# Edits to a nanobody against ribosomal protein L25

The target is 50S ribosomal protein L25 from Actinomycetes: MSENVLVVESRTEFGKGAARRARRAGFVPGVLYGAGEETLHLDVPGHDLFLIARSTKGAKVELQLDGKKIAAFIKSVQVHPVSRALLHVDFQLDK

The starting nanobody, numbered sequentially along its chain: DVQLQASGGGSVQAGGSLRLSCVASQNISRFKYLGWYRQVPGSQRERVALIRGDFTIYAGSVEGRFTISRDNAKNSIYLQMNNLKPEDSAVYYCRATSSSAYWGQGTQVTVSS

Folding the sequences together gives this model.
């Protein structure tokens, strides 16, 4: 049973400025892909993501987006090499 | 079931101000995200402002002009819109999110040049 829940938001604004604003607000920009589905662009709560990624590599997560529950894996997490801040996260759909 | 009712829209000249209100049928402290979105006919809804805990985020086009706020005692979410521009004309929707997302019915804002 997965206890790793991330309540995420769709991103509607892109570019370096938008990503910086999202991170300043405690989000990590991310994407969800796989299973031939369209790529979804997400704002992910950074602290919740950090706690999951810290304790379990490749963790199975439940993404909650607009009332939908989406099973996925953390495919990769991009970390700033100096500051160790989370920069980006890839999720892959759990078929 | 959560109901959200948005109000405060109207017509205003460019440079003017409006304050939108959104009243929830439940205690808004239960929601993870509270926000305002807007939509011009034929386009997708875009996020204008969002509250997540103590953090706020604004679309780049409204930063410095719009302020989102909340009043837990009144179960209300507000959007103060200053220095309005014609491109701000849209239907504005409030939104509250927990495990599910709930939308208000929308309120029209029209800014004339």
């Amino acid at each position: 049973m997965s206890e790793n829940v991330l309540v995420v938001e769709s991103r509607t604004e892109f570019g370096k400025g938008a990503a910086r604003r999202a991170r300043r607000a405690g989000f990590v920009p991310g994407v969800l892909y796989g299973a031939g589905e369209e790529t979804l662009h997400l704002d992910v709560p950074g602290h919740d993501l950090f706690l999951i990624a810290r304790s379990t590599k490749g963790a199975k997560v439940e993404l909650q987006l607009d009332g939908k529950k989406i099973a996925a894996f953390i495919k990769s997490v991009q970390v700033h090499p100096v500051s160790r801040a989370l920069l980006h996260v890839d999720f892959q759909l759990d078929k | 079931d959560v109901q959200l009712q948005a109000s405060g829209g109207g017509s205003v000249q460019a440079g003017g101000s409006l304050r939108l209100s959104c009243v929830a049928s439940q205690n808004i402290s239960r929601f993870k995200y509270l926000g305002w979105y807007r939509q011009v006919p034929g386009s997708q809804r875009e996020r204008v402002a969002l509250i997540r805990g103590d953090f706020t985020i604004y679309a780049g086009s409204v930063e410095g002009r719009f302020t989102i706020s909340r009043d837990n005692a009144k179960n209300s979410i507000y959007l103060q819109m200053n220095n309005l521009k014609p491109e701000d004309s849209a239907v504005y929707y409030c939104r509250a999110t927990s495990s599910s997302a709930y939308w208000g019915q929308g309120t029209q804002v029209t800014v004339s040049s």

All structures and binding effects here are computed predictions, not laboratory measurements.

## The CDR loops

Does S to Y at position 98 make binding worse than in the starting design, the first baseline?

Prediction: Yes, worse. In CDR3, S98 only grazes target V7 and Q64, and with tyrosine the binder finds no reliable placement. The ring may be too bulky here.

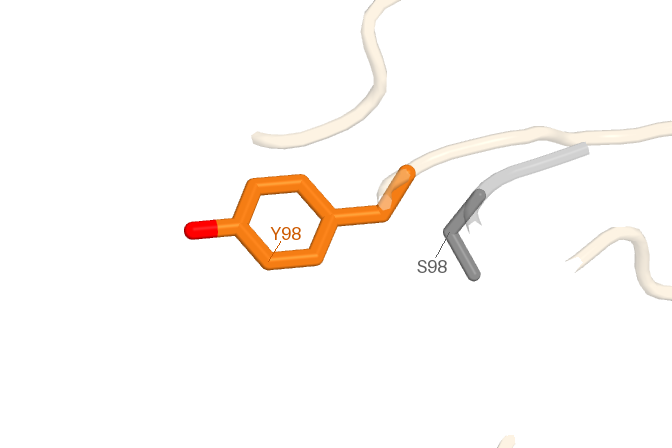
S to Y at position 98, with no target residue near enough to draw; close-ups show old side chains gray, new ones orange and target residues blue. These views use one predicted model apiece and draw its polar contacts as dashes; the description keeps to bonds found in a majority of the models.

Do K to I at position 32, I to D at position 57 and S to P at position 99 weaken or strengthen binding?

Prediction: They strengthen it, and this variant becomes the baseline. In CDR1, I32 keeps lysine's packing against target V7 but loses its salt bridge to D48. In CDR2, D57 retains target A25, loses A22 and sits near the like-charged D43. Where S99 hardly met the target, P99 rests against V7 and Q64 and hydrogen-bonds backbone to backbone with G67. Proline may steady CDR3, but no edit can be credited alone.

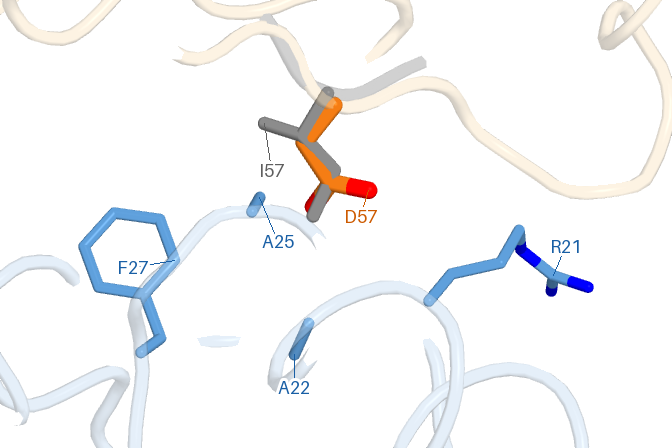
I to D at position 57, beside target R21, A22, A25 and F27.

Do R to G at position 52, F to H at position 55 and S to G at position 100 bring a gain in affinity?

Prediction: No, affinity falls sharply, and no dependable pose emerges. In the baseline, R52 lies against target F27, F55 covers A25 and G26, and S100 skims D66 and G67. The glycines may remove packing and loosen the loops.

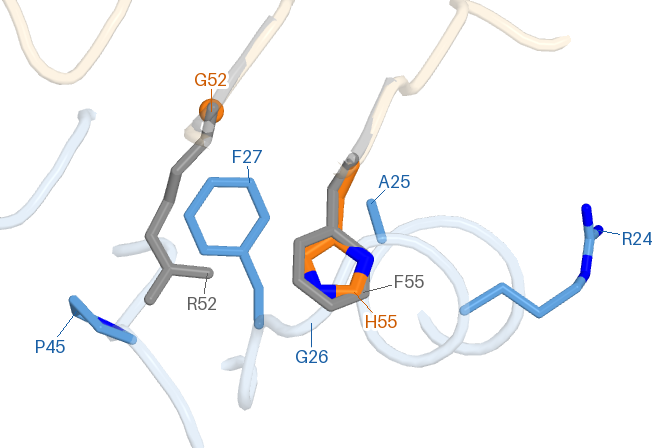
R to G at position 52 and F to H at position 55, overlaid on the baseline pose near target A25, G26 and F27.

Do D to E at position 57 and R to H at position 95 reduce the binder's hold?

Prediction: Yes, greatly, leaving its placement uncertain. R95 in CDR3 forms salt bridges with target E9 and D66, which the shorter, mostly neutral histidine probably cannot sustain. Glutamate also keeps a negative charge that may repel target D43.

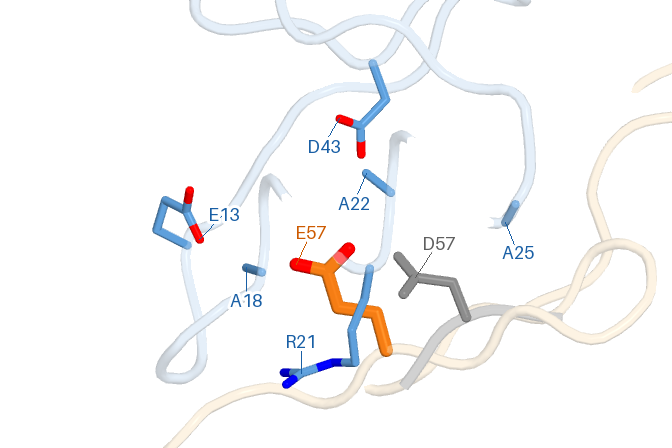
D to E at position 57, near target R21, A25 and D43.

## CDR2 and CDR3

Is the variant with A to N at position 59 worse at binding than the baseline?

Prediction: No, it is better, and it becomes the baseline. Both side chains at this CDR2 position only brush target E13 and R21, so the contacts do not explain the gain.

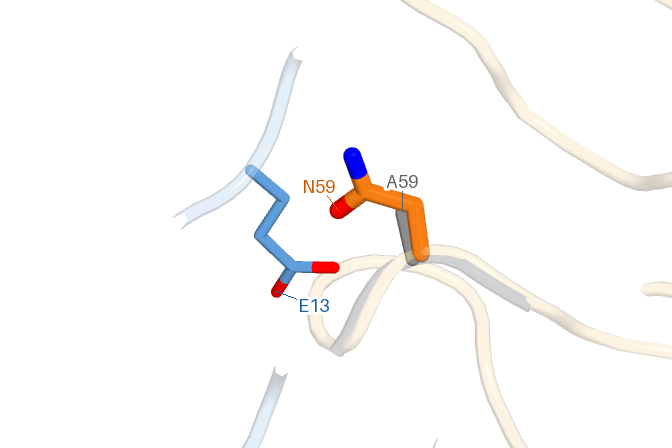
A to N at position 59, beside target E13.

Does R to K at position 95 weaken or strengthen binding?

Prediction: It strengthens binding and is carried forward. Lysine keeps the salt bridges to target E9 and D66. Its smaller charged tip may fit these acids better, though the contacts are unchanged.

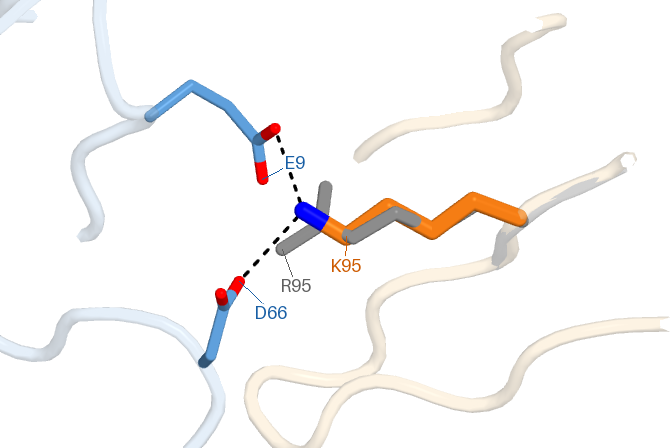
R to K at position 95, with target E9 and D66.

Is A to I at position 101 a gain-of-affinity edit?

Prediction: No, it greatly reduces affinity. Isoleucine meets target D66 as alanine does, and binder R52 gains a hydrogen bond to the G26 backbone, but P99 loses its bond to target G67. The branched side chain may push CDR3 out of position.

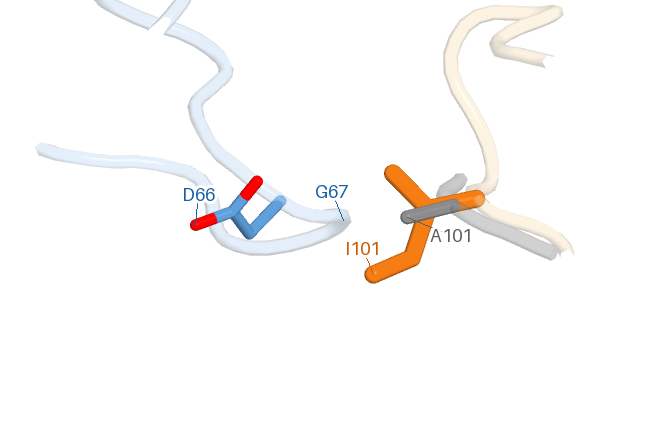
A to I at position 101, beside target D66 and G67.

## CDR1 and CDR2

Does Y to R at position 33 loosen the hold on the target?

Prediction: Yes, considerably. Y33 hydrogen-bonds to the target's V7 backbone and lies against V7, E9 and F27. Arginine preserves all this and adds a salt bridge to E9. However, binder T97 loses its hydrogen bond to E9, and P99 loses target Q64 and G67. The new charge pair seems to come at CDR3's expense.

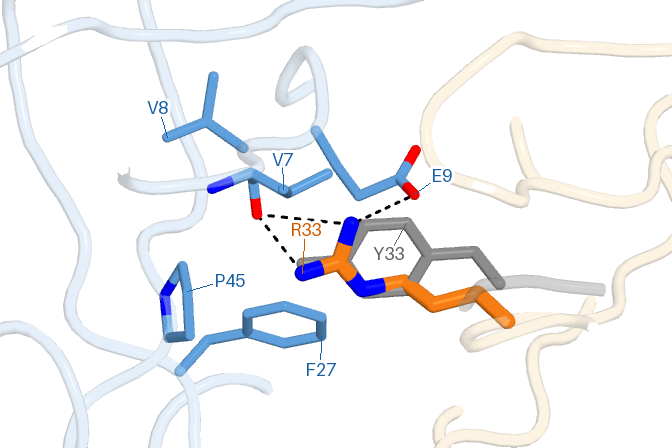
Y to R at position 33, among target V7, E9 and F27.

Is binding worse with L to Y at position 50 and F to R at position 55?

Prediction: Yes, worse. Y50 adds target A25 to leucine's contact with F27, while R55 stays on A25 and hydrogen-bonds to the R24 backbone. Yet binder Y33 loses target V7, and framework Y37 loses its bond to E9. These CDR2 gains may shift the rest of the interface.

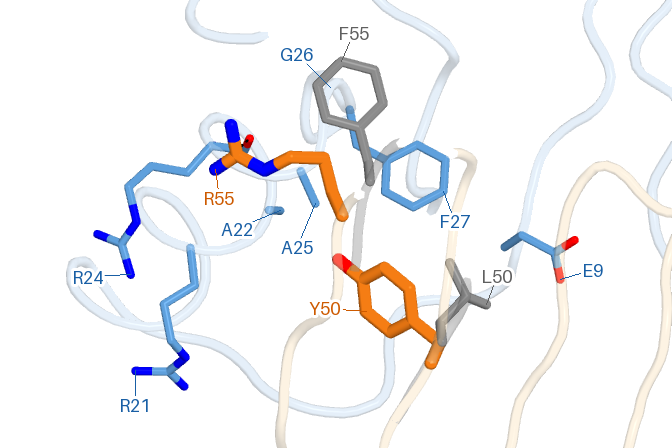
L to Y at position 50 and F to R at position 55, near target R24, A25 and F27.

Does F to N at position 55 weaken or strengthen binding?

Prediction: Neither; it is about steady, and the baseline keeps F55. Asparagine still rests on target A25, suggesting that this contact needs no aromatic ring.

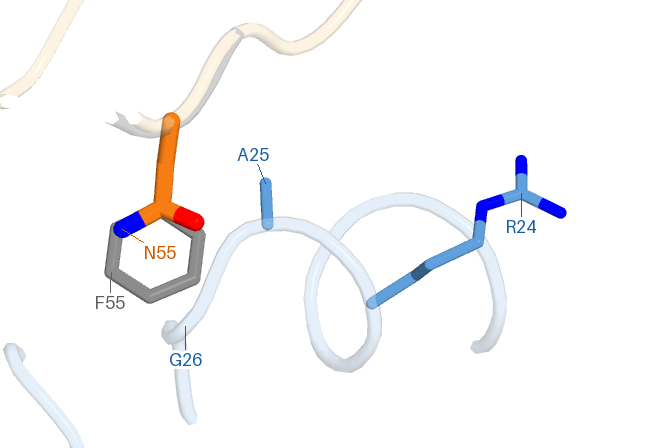
F to N at position 55, beside target R24, A25 and G26.

## Around target D43 and D66

Do D to E at position 57 and K to H at position 95 improve affinity?

Prediction: No, they reduce it sharply, with no trustworthy pose. D57 already lies near target D43, and K95 pairs with E9 and D66. Losing the positive charge is a plausible cause, but glutamate's share remains unknown.

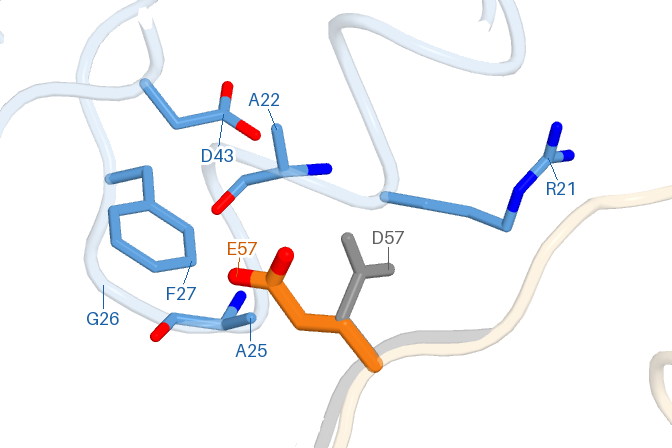
D to E at position 57, overlaid on the baseline pose near target A25 and D43.

Does A to G at position 101 reduce the binder's hold?

Prediction: No, the hold is essentially unaffected, and A101 stays. Glycine gives up most of the contact with target D66. Together with the isoleucine result, this suggests that smallness matters more here than packing.

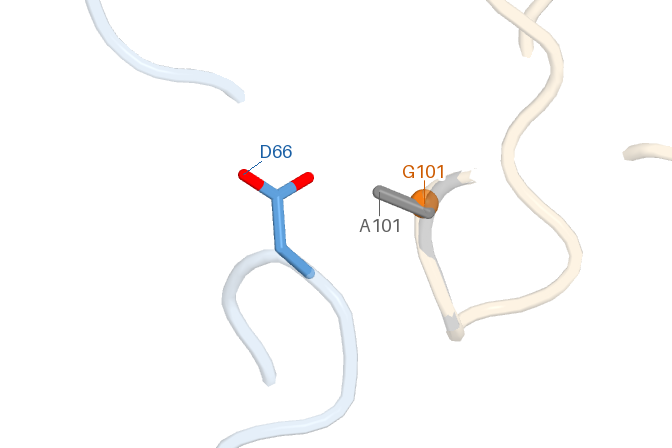
A to G at position 101, beside target D66.

Is binding worse with N to Y at position 59 and T to R at position 97?

Prediction: Yes, far worse, and the complex cannot be placed with confidence. N59 only skirts target E13 and R21, whereas T97 hydrogen-bonds to E9. Arginine may crowd that site, although the larger tyrosine could also contribute.

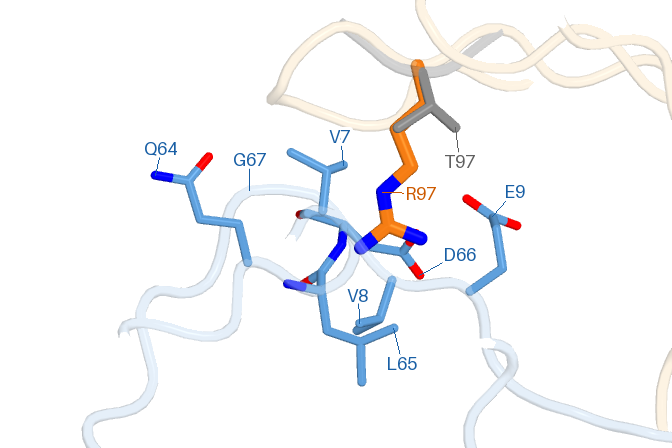
T to R at position 97, overlaid on the baseline pose near target V7, E9, Q64 and D66.

## Around target F27 and E9

Do R to F at position 52 and F to N at position 55 weaken or strengthen binding?

Prediction: They strengthen it, giving a new baseline. F52 adds target G26 to arginine's contacts with F27 and P45, and N55 now hydrogen-bonds to the A25 backbone as well as resting on that residue. Since N55 alone is neutral, the gain probably comes from F52 suiting this nonpolar patch, perhaps in concert with N55.

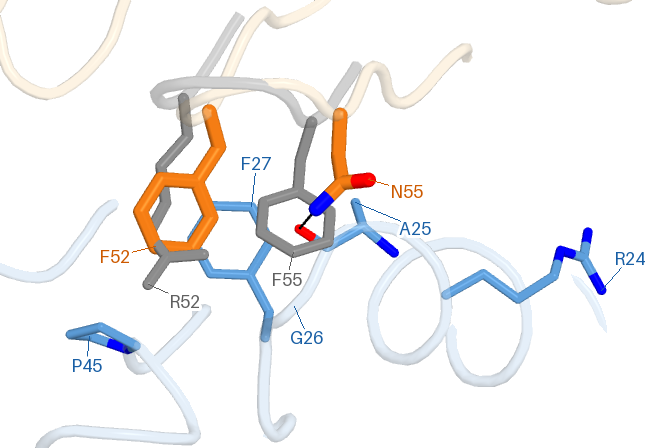
R to F at position 52 and F to N at position 55, with target A25, G26, F27 and P45.

Is S to K at position 100 a gain-of-affinity edit?

Prediction: No, affinity is about the same, and S100 stays. Like serine, lysine scarcely reaches target D66 and G67, and no salt bridge forms.

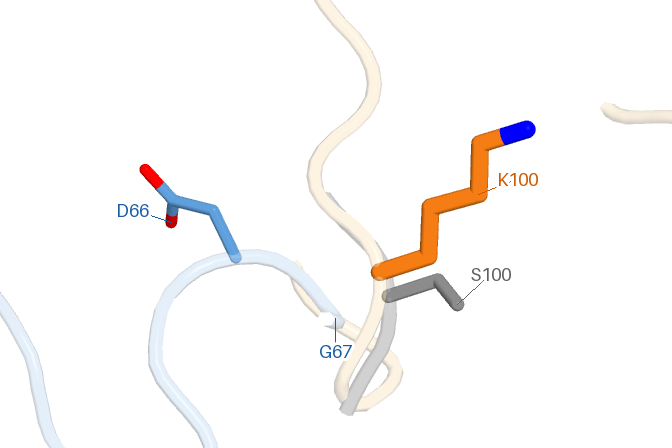
S to K at position 100, near target D66 and G67.

Do L to E at position 50 and Y to L at position 58 loosen the hold?

Prediction: Yes, severely, with no settled pose. L50 lies against target F27, and the Y58 backbone hydrogen-bonds to target R21. Leucine could in principle keep a backbone bond, so an acid beside F27 and E9 is the likelier, though unproven, cause.

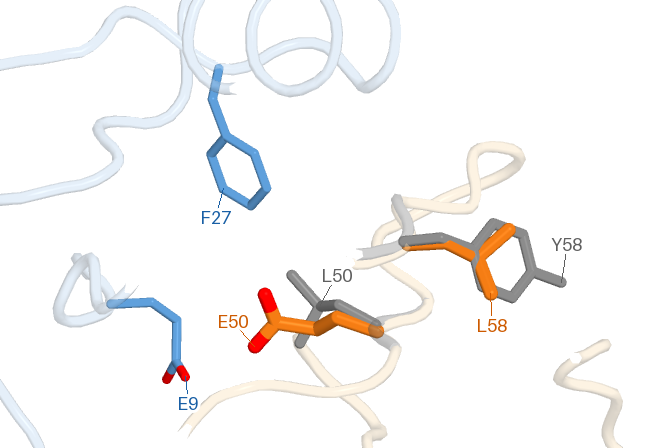
L to E at position 50 and Y to L at position 58, overlaid on the baseline pose with target E9 and F27.

Is the variant with K to E at position 95 worse at binding than the baseline?

Prediction: Yes, far worse, and no convincing pose remains. Glutamate replaces the salt-bridge partner of target E9 and D66 with a like charge, presumably turning attraction into repulsion.

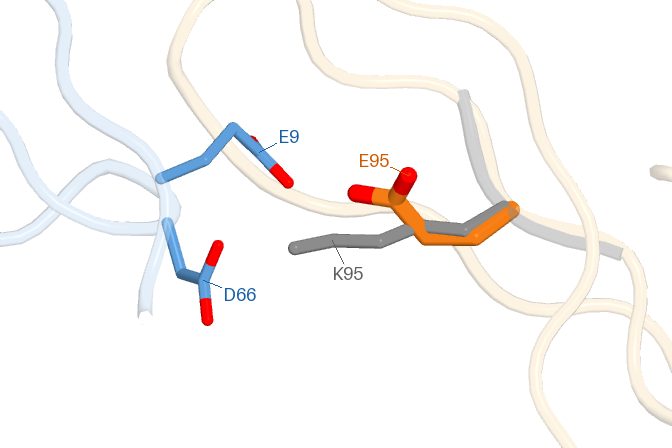
K to E at position 95, overlaid on the baseline pose with target E9 and D66.

On the present baseline, does Y to R at position 33 weaken or strengthen binding?

Prediction: It greatly weakens binding, this time without a reliable pose. Tyrosine's ring and hydroxyl appear to suit the target's V7, E9 and F27 surface better than a flexible, charged chain.

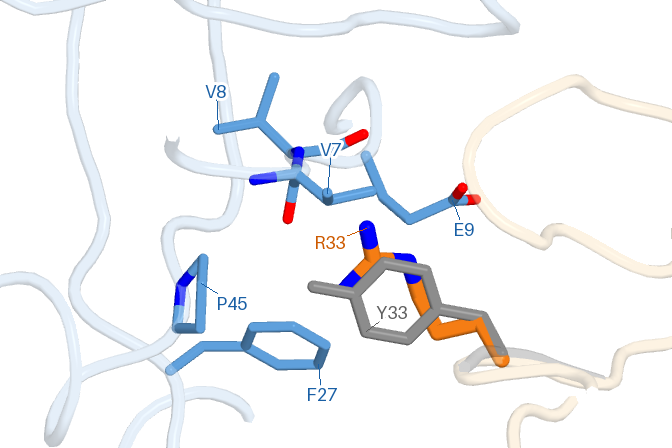
Y to R at position 33, overlaid on the baseline pose among target V7, E9 and F27.

Do Y to W at position 33, L to I at position 50 and N to G at position 59 raise affinity?

Prediction: No, they lower it sharply. W33 keeps the bond to the target's V7 backbone and the contacts with E9 and F27, but trades V7 packing for V8 and P45. I50 adds target E9 to F27, and G59 remains peripheral. Binder D57 even leaves the like-charged target D43. The contacts do not clearly explain the loss.

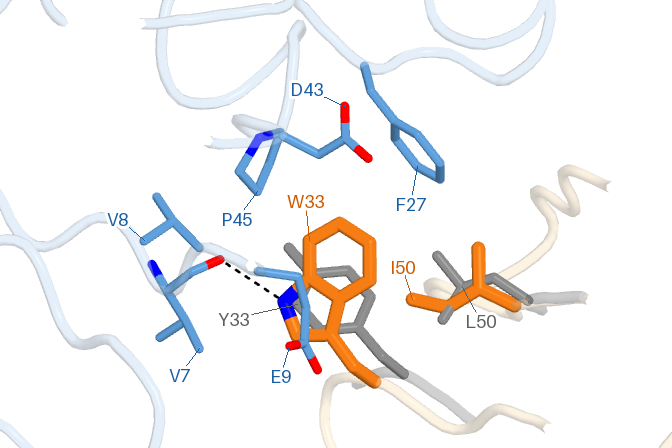
Y to W at position 33 and L to I at position 50, among target V7, V8, E9, F27 and P45.

## What the target wants

The best design carries I32, F52, N55, D57, N59, K95 and P99. It has a confidently modelled interface and is predicted to bind far better than the start.

Its sequence: DVQLQASGGGSVQAGGSLRLSCVASQNISRFIYLGWYRQVPGSQRERVALIFGDNTDYNGSVEGRFTISRDNAKNSIYLQMNNLKPEDSAVYYCKATSPSAYWGQGTQVTVSS

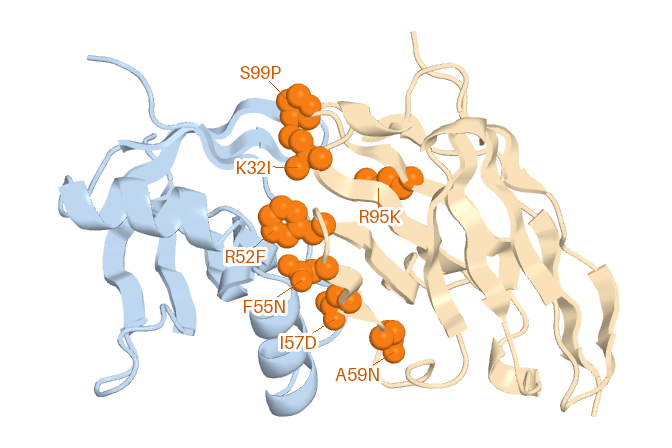
The final complex, target pale blue and binder pale orange, with side chains that differ from the start as orange spheres.

The predictions favor a positive charge at binder position 95, preferably lysine, facing target E9 and D66, with Y37 and T97 hydrogen-bonding to E9. They favor tyrosine at 33 and nonpolar L50 and F52 around target F27. I32 and P99 cover target V7, though neither is tested alone. Framework R47 pairs with target D43, while the backbones of R47, Y58 and G60 bond to target T12, R21 and E13.

Binder position 55 accepts phenylalanine or asparagine, 100 accepts serine or lysine, and 59 prefers asparagine to alanine for unclear reasons. The predictions disfavor an acid at 95, arginine at 33, and bulk at 98 or 101. Added contacts tend not to pay when existing bonds to target V7, E9 or G67 are lost.